Student: The target is a bacterial UPF0033 domain-containing protein: MKNEVKIDRVLDLRGWSCPWCIVKTRSWLSRMKPGQILELFGTDPEALKNLPSILKNGNDRIIEVKKYPDYHRLLIRRG

The starting nanobody, numbered sequentially, is: QVQLVESGGGLVQAGGSLTLSCVASGRTDSLVAMGWFRQAPGKEREFVAAINLVLDDTNYADSVKGRFTISRDDAKNTVYLQMNSLKPEETAVYYCAAKDWWRYDPTTDNYEYWGQGTQVTVSS

In silico complex, binder last:
């Protein structure tokens, strides 16, 4: 099956350190409508460590993760 | 890039227990999911268990729920499969698998890296 996820917003945080990476992610998500998809790029591994637990209490969900040699790419669905 | 080596297979009596280990090496920091599959002679490879390394969620085939437990030791880059109350029909070669991406449900398909397998034989 082909990759058919529609990307609504793109946030490129490569080079940004946490906690700023998390603050920006939450800010972007808060301005999105339910069901919209945020494509997030980052380099700070603390984002992958902490985002799951931070999002767990709300309705936003990490629906895709891909790790590359020097960065990571996530898809997050706004709940 | 990533190599997977299984160990811990062997002969065990029905009702017995066995722990499989899968040691990952190479670019292991790229991995986001790992799992176990098995293949009995003349049958297709089937899913057994998986762990999402980002969310820490686990998934199991219905046939093994309650008896098998997948776990990990990040310091050793190792994933374990604890198999309890083993049945003769679970005789198979067990394979470790890993991937550097997942979408929605990481449990069943599209694993990129595979080990050579370890034989588990359950005698009655």
């Amino acid at each position: 099956m082909k990759n058919e996820v529609k990307i609504d917003r793109v946030l490129d945080l490569r080079g940004w350190s946490c906690p700023w990476c998390i603050v920006k992610t939450r800010s972007w998500l808060s301005r999105m409508k339910p069901g919209q998809i945020l494509e997030l790029f980052g380099t700070d591994p603390e984002a992958l460590k902490n985002l799951p637990s931070i999002l767990k209490n709300g309705n936003d969900r990490i629906i895709e993760v891909k790790k590359y040699p020097d960065y990571h790419r996530l898809l997050i669905r706004r709940g | 890039q990533v190599q997977l080596v299984e160990s811990g297979g062997g002969l065990v009596q029905a009702g017995g227990s066995l722990t499989l280990s899968c040691v990952a090496s190479g670019r292991t920091d790229s991995l986001v999911a790992m799992g176990w599959f098995r293949q009995a002679p003349g049958k297709e490879r089937e899913f057994v268990a998986a762990i999402n390394l980002v969310l820490d969620d686990t998934n199991y085939a219905d046939s093994v729920k309650g008896r098998f437990t997948i776990s990990r030791d990040d310091a050793k880059n190792t994933v374990y499969l604890q198999m309890n109350s083993l049945k003769p029909e679970e005789t198979a070669v067990y394979y470790c698998a890993a991937k550097d991406w997942w979408r929605y449900d990481p449990t069943t398909d599209n694993y990129e890296y595979w080990g050579q397998g370890t034989q588990v034989t359950v005698s009655s």

All structures and changes in binding here are computed, not measured.

The binder's Arg103, in CDR3, touches target Val5 and forms a salt bridge with target Glu64. Would you expect Arg103Ile to destabilise the complex?

Tutor: Yes, it is likely destabilised, and no reliable binding arrangement emerges. Isoleucine has no charge to pair with Glu64, which probably explains the loss.

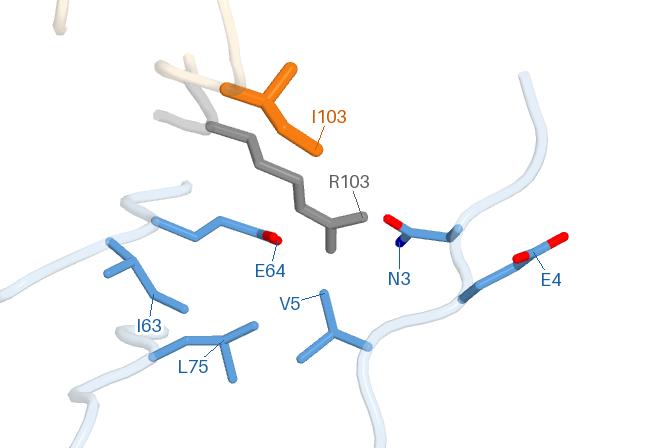
Arg103Ile overlaid on the parent's pose near target Val5 and Glu64, with the old side chain gray, the new one orange and target residues blue. Only one of the repeated predictions is pictured each time, with dashes for its possible hydrogen bonds; the text follows the consensus of the predictions, so the two can differ.

Student: Ser30, in CDR1, only grazes target Lys67. Sort Ser30Leu into one of three bins: stronger binder, weaker binder, or no change.

Tutor: Stronger binder, as predicted. Leucine rests against target Lys67 and Tyr68, probably covering nonpolar surface that serine is too short to reach. This mutant becomes the parent sequence.

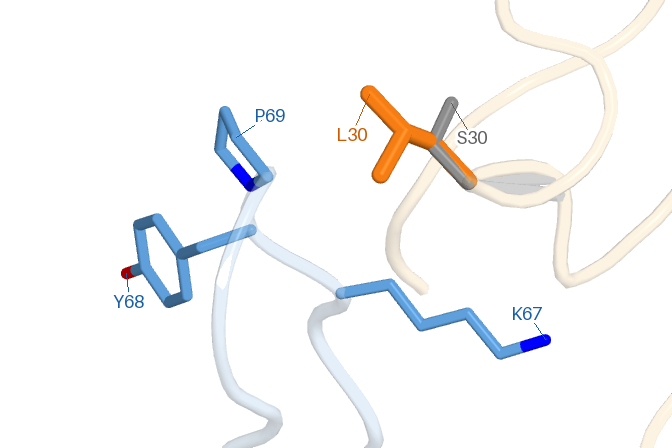
Ser30Leu beside target Lys67, Tyr68 and Pro69.

Student: Asp29 hydrogen-bonds to target Lys67 through backbone, and Leu31 brushes that lysine. Trp102 lies along target Ile62 to Val65 and Tyr104 against Ile63, pairing backbones with Val65 and Ile63 respectively. Tell me what Asp29Trp, Leu31Tyr, Trp102His and Tyr104Arg together do to affinity.

Tutor: They lower predicted affinity sharply, leaving the placement uncertain. Shrinking Trp102 may weaken its hold on that target strand, but no single change can be blamed.

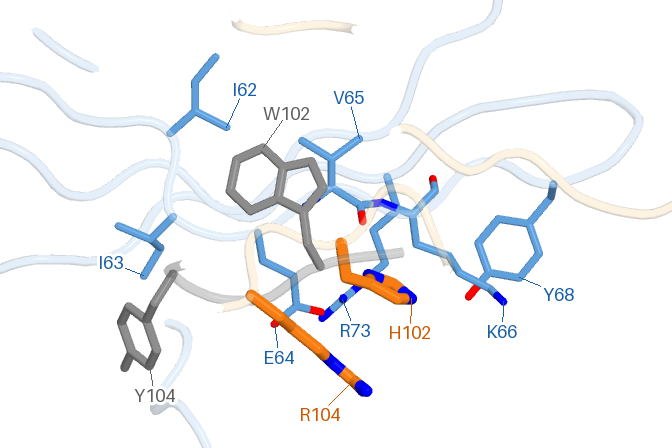
Trp102His and Tyr104Arg overlaid on the parent's pose along target Ile62 to Lys66.

Student: Leu30 meets target Lys67 and Tyr68, and Tyr104 meets Ile63, while CDR3's Thr107 and Asp109 have no lasting partner. Does combining Leu30Thr, Tyr104Phe, Thr107Ser and Asp109Ser improve binding?

Tutor: No, it makes predicted binding worse. Thr30 touches target Pro69 instead, and Phe104 keeps the backbone bond to Ile63 but no longer nestles against it. Either loss could contribute.

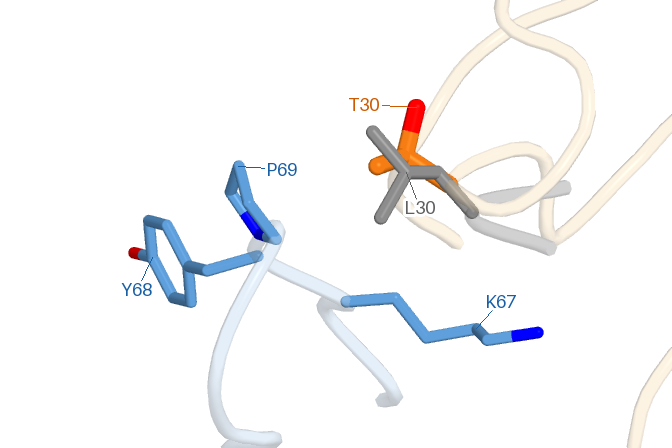
Leu30Thr near target Lys67, Tyr68 and Pro69.

Student: Val32 sits against target Val65 and Lys67, Trp101 against Lys66, and Trp102 along the strand. Arg103 pairs with target Glu64 and bonds to Asn3's backbone. Can a mutant with Val32Trp, Trp101Asp, Trp102Phe and Arg103Ala out-bind the parent sequence?

Tutor: No, it is predicted to fall far short, with no dependable fit. It strips away aromatic surface and the salt bridge while possibly crowding position 32, and these effects cannot be separated.

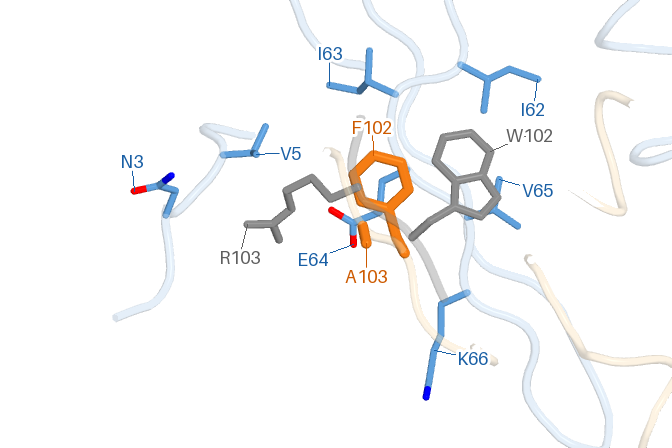
Trp102Phe and Arg103Ala overlaid on the parent's pose near target Asn3, Glu64 and Val65.

Student: Take Leu30 again, against target Lys67 and Tyr68. Is the Leu30Asp mutant a stronger binder?

Tutor: No, it's modelled as weaker, and its position is unresolved. A nearby lysine does not guarantee a salt bridge; leucine probably uses the lysine's hydrocarbon stem, which suits a carboxylate poorly.

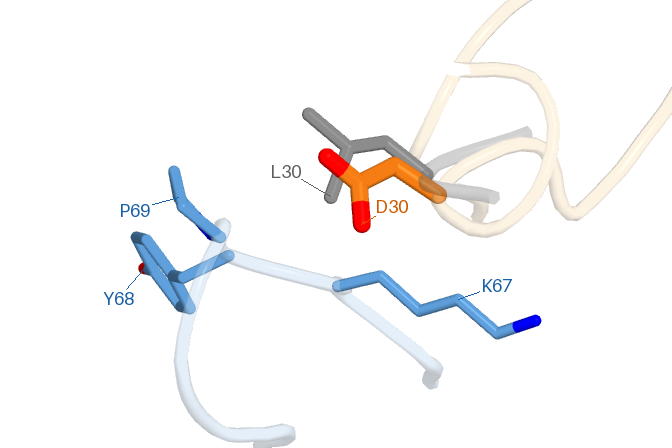
Leu30Asp beside target Lys67 and Tyr68.

Student: Arg27 touches target Pro69, while CDR2's Val54 and Leu55 touch Val65 and Pro52. Asp100 forms a salt bridge with target Lys66 and pairs backbones with Lys67. Would you expect Arg27Ile, Val54Asn, Leu55Tyr and Asp100Pro to destabilise the complex?

Tutor: Yes, it is likely destabilised severely, with no trustworthy arrangement. Proline lacks a backbone NH and could disturb the pairing, while asparagine puts polarity on a greasy patch. Both are only suspects.

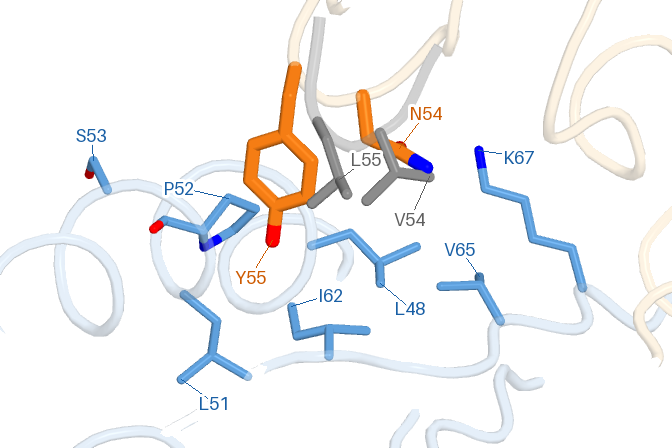
Leu55Tyr and Val54Asn overlaid on the parent's pose near target Leu48, Pro52 and Val65.

Student: Asp29 and Leu30 contact target Lys67, Leu55 contacts Pro52, and Asp100 both Lys66 and Lys67. Which bin takes Asp29Ser, Leu30Lys, Leu55Asp and Asp100Leu together: stronger, weaker or unchanged?

Tutor: Much weaker, by prediction, and the nanobody cannot be placed reliably. Charges replacing two leucines on largely nonpolar surfaces are a plausible cause, though neither is isolated.

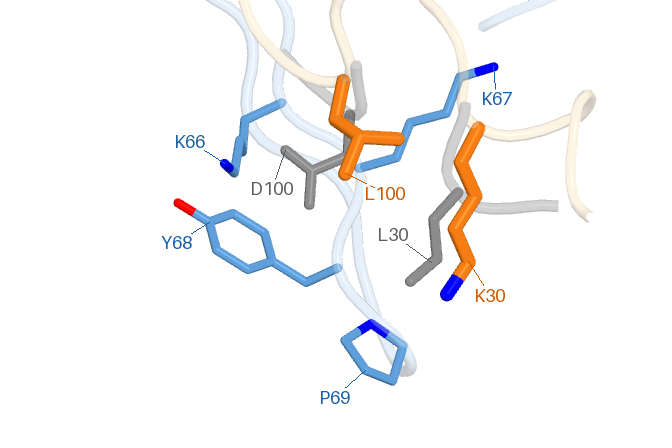
Asp100Leu and Leu30Lys near target Lys66, Lys67 and Tyr68.

Student: Asn110, in CDR3, makes no persistent contact with the target. Tell me what Asn110Asp does to affinity.

Tutor: It lowers predicted affinity. Asp110 has no steady partner either, yet Leu30 loses its fit against target Lys67 and Tyr68, and Trp102 its fit against Val65. The loops may shift, but the contacts don't show why.

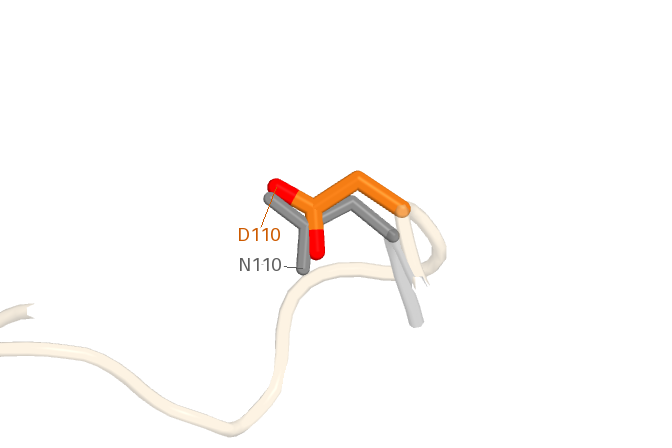
Asn110Asp, with no target residue close enough to draw.

Student: Tyr104 leans on target Ile63 and pairs with its backbone. Does Tyr104Trp improve binding?

Tutor: No, it makes computed binding worse and leaves the arrangement in doubt. The larger ring system may be hard to accommodate beside that pairing.

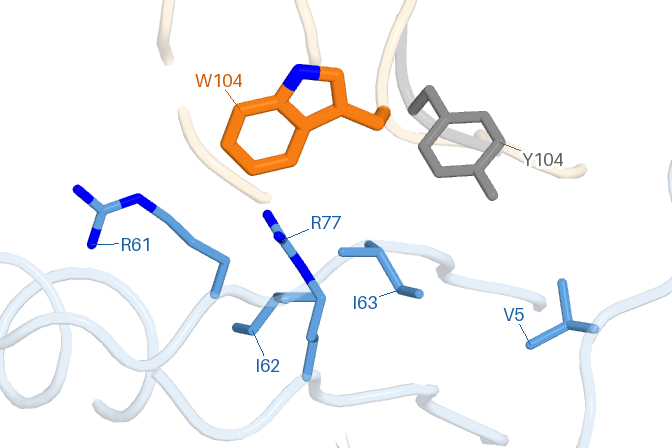
Tyr104Trp near target Ile63 and Arg77.

Student: Arg27 touches target Pro69, Leu30 touches Lys67 and Tyr68, and Asp100 and Trp101 both engage Lys66. Can Arg27Tyr, Leu30Pro, Asp100Lys and Trp101Phe together out-bind the parent sequence?

Tutor: No, the prediction falls far short, without a convincing complex. Lys100 could repel target Lys66, and proline could distort CDR1, but their shares are unknown.

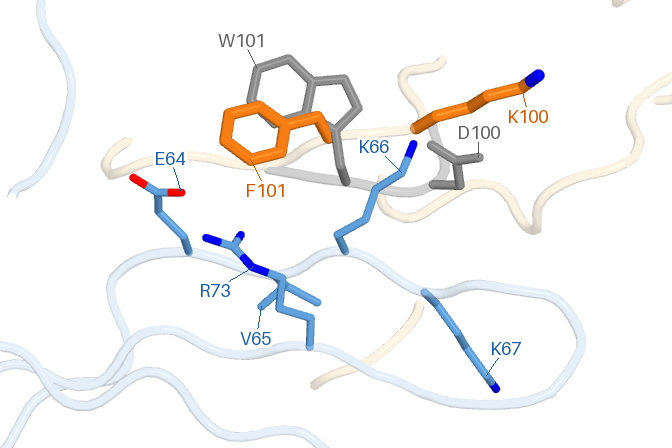
Trp101Phe and Asp100Lys near target Lys66 and Lys67.

Student: Trp102 covers target Ile62 through Val65 and pairs backbones with Val65. Is the Trp102Lys mutant a stronger binder?

Tutor: No, it's predicted to be far weaker, with no clear placement. A thin, charged chain presumably cannot replace a broad ring over this mostly hydrophobic stretch, even with target Glu64 nearby.

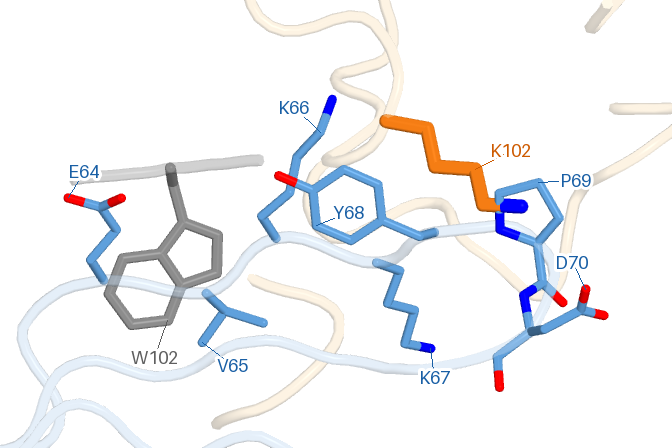
Trp102Lys overlaid on the parent's pose near target Glu64, Val65 and Lys66.

Student: Asp29 and Leu30 meet target Lys67, Leu55 meets Pro52, and Arg103 meets Glu64 and Asn3. Would you expect Asp29Pro, Leu30Asn, Leu55Tyr and Arg103Asn to destabilise the complex?

Tutor: Yes, it is likely destabilised badly, and no firm fit appears. Losing the arginine's charge again may matter, but so may the accompanying changes.

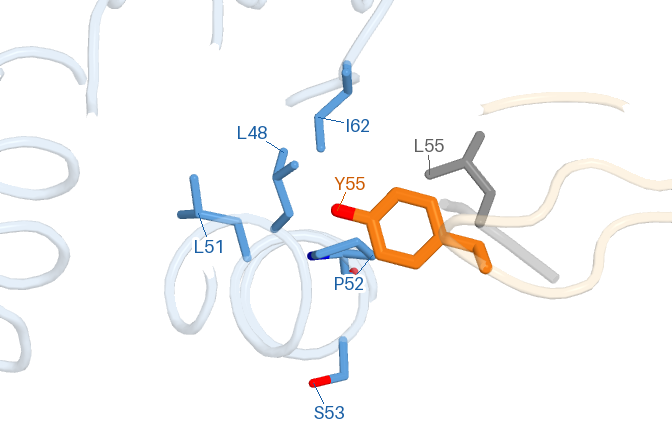
Leu55Tyr overlaid on the parent's pose near target Leu48, Pro52 and Ile62.

Student: Val54 rests on target Val65. Sort Val54Tyr: stronger binder, weaker binder, or no change.

Tutor: Essentially no change is predicted. Tyrosine reaches target Leu48, Pro52, Ile62, Val65 and Leu74, and hydrogen-bonds to Leu48's backbone. Leu30 also gains target Pro69, while Asp100 fits less closely against Lys66. There is apparently room for a ring, but more contacts bring no net benefit, so the parent sequence stays.

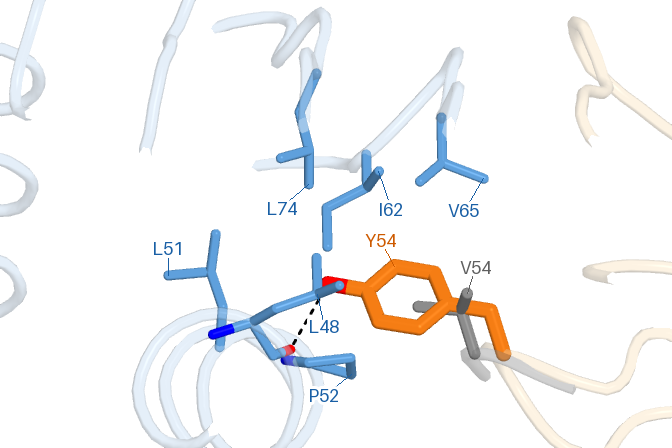
Val54Tyr among target Leu48, Pro52, Ile62, Val65 and Leu74.

Student: Leu30 still lies against target Lys67 and Tyr68. Tell me what Leu30Trp does to affinity.

Tutor: It lowers expected affinity greatly, and the binding mode becomes unclear. Tryptophan is probably too bulky here, so hydrophobicity alone seems insufficient.

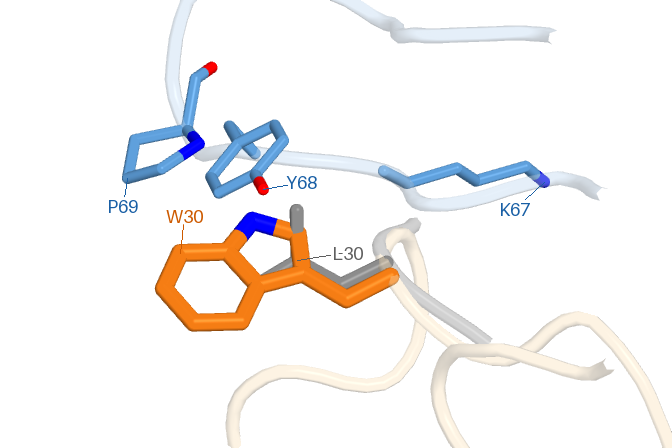
Leu30Trp beside target Lys67, Tyr68 and Pro69.

Student: Asp100 has its salt bridge to target Lys66 and backbone bond to Lys67, and Tyr104 holds Ile63. Asp105 and Asn110 have no regular partners. Does combining Asp100Asn, Tyr104Glu, Asp105Asn and Asn110Asp improve binding?

Tutor: Yes, predicted binding improves greatly, and this becomes the parent sequence. Glu104 keeps the Ile63 contacts and adds a salt bridge to target Arg77. Asn100 gives up the Lys66 bridge, but keeps its backbone pairing and adds a hydrogen bond to Lys67's backbone. Leu31 gains a backbone bond to that lysine too. Asn105 and Asp110 stay unengaged, and Leu30 and Trp102 loosen as they did with Asn110Asp alone. The new polar links plausibly outweigh the losses, though no change earns individual credit.

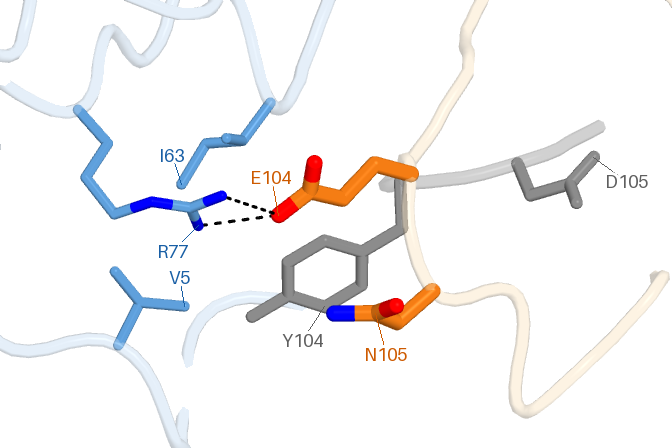
Tyr104Glu and Asp105Asn near target Ile63 and Arg77.

Student: Leu30 now only skims target Lys67, Tyr68 and Pro69. Can Leu30Phe out-bind the parent sequence?

Tutor: No, it is modelled to fall far short. Phenylalanine does press against target Lys67, but Leu31's backbone bond to that residue disappears. The ring may push CDR1 out of position.

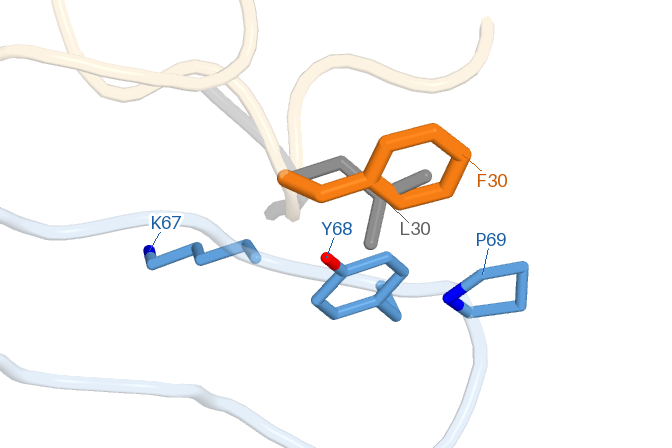
Leu30Phe beside target Lys67, Tyr68 and Pro69.

Student: Trp101 lies against target Lys66. Is the Trp101Met mutant a stronger binder?

Tutor: No, it's predicted to be far weaker, with no settled placement. Flexible methionine probably cannot replace the flat aromatic face that the lysine rests on.

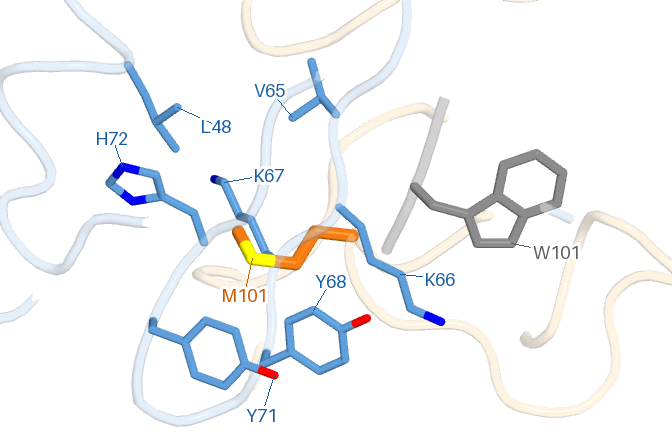
Trp101Met overlaid on the parent's pose near target Val65, Lys66 and Lys67.

Student: Which sequence comes out best overall?

Tutor: The one carrying Ser30Leu, Asp100Asn, Tyr104Glu, Asp105Asn and Asn110Asp. It is predicted to bind far better than the start, with a confidently modelled interface: QVQLVESGGGLVQAGGSLTLSCVASGRTDLLVAMGWFRQAPGKEREFVAAINLVLDDTNYADSVKGRFTISRDDAKNTVYLQMNSLKPEETAVYYCAAKNWWRENPTTDDYEYWGQGTQVTVSS

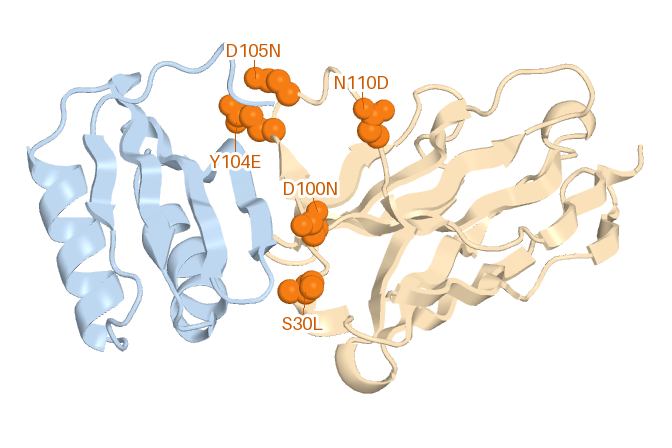
The final complex, with the target pale blue, the binder pale orange and side chains that differ from the start as orange spheres.

Student: So what does this target want from a binder?

Tutor: The predictions favor a CDR3 running along the target's strand, with binder positions 100, 102 and 104 pairing backbones with target Lys67, Val65 and Ile63. They favor tryptophan at 101 and 102, and arginine at 103 facing target Glu64. Asn100 and Glu104, the latter reaching target Arg77, are supported only as part of a combination.

In CDR1, they favor a medium-sized aliphatic residue such as leucine at 30, with backbone bonds from 29 and 31 to target Lys67. Binder Val32, Val54 and Leu55 supply nonpolar contacts around target Val65, Leu48 and Pro52, and tyrosine is tolerated at 54.

They argue against aspartate or aromatic rings at 30, tryptophan at 104, and giving up Trp101, Trp102 or Arg103. Be wary, too, of extra contact that costs a backbone hydrogen bond.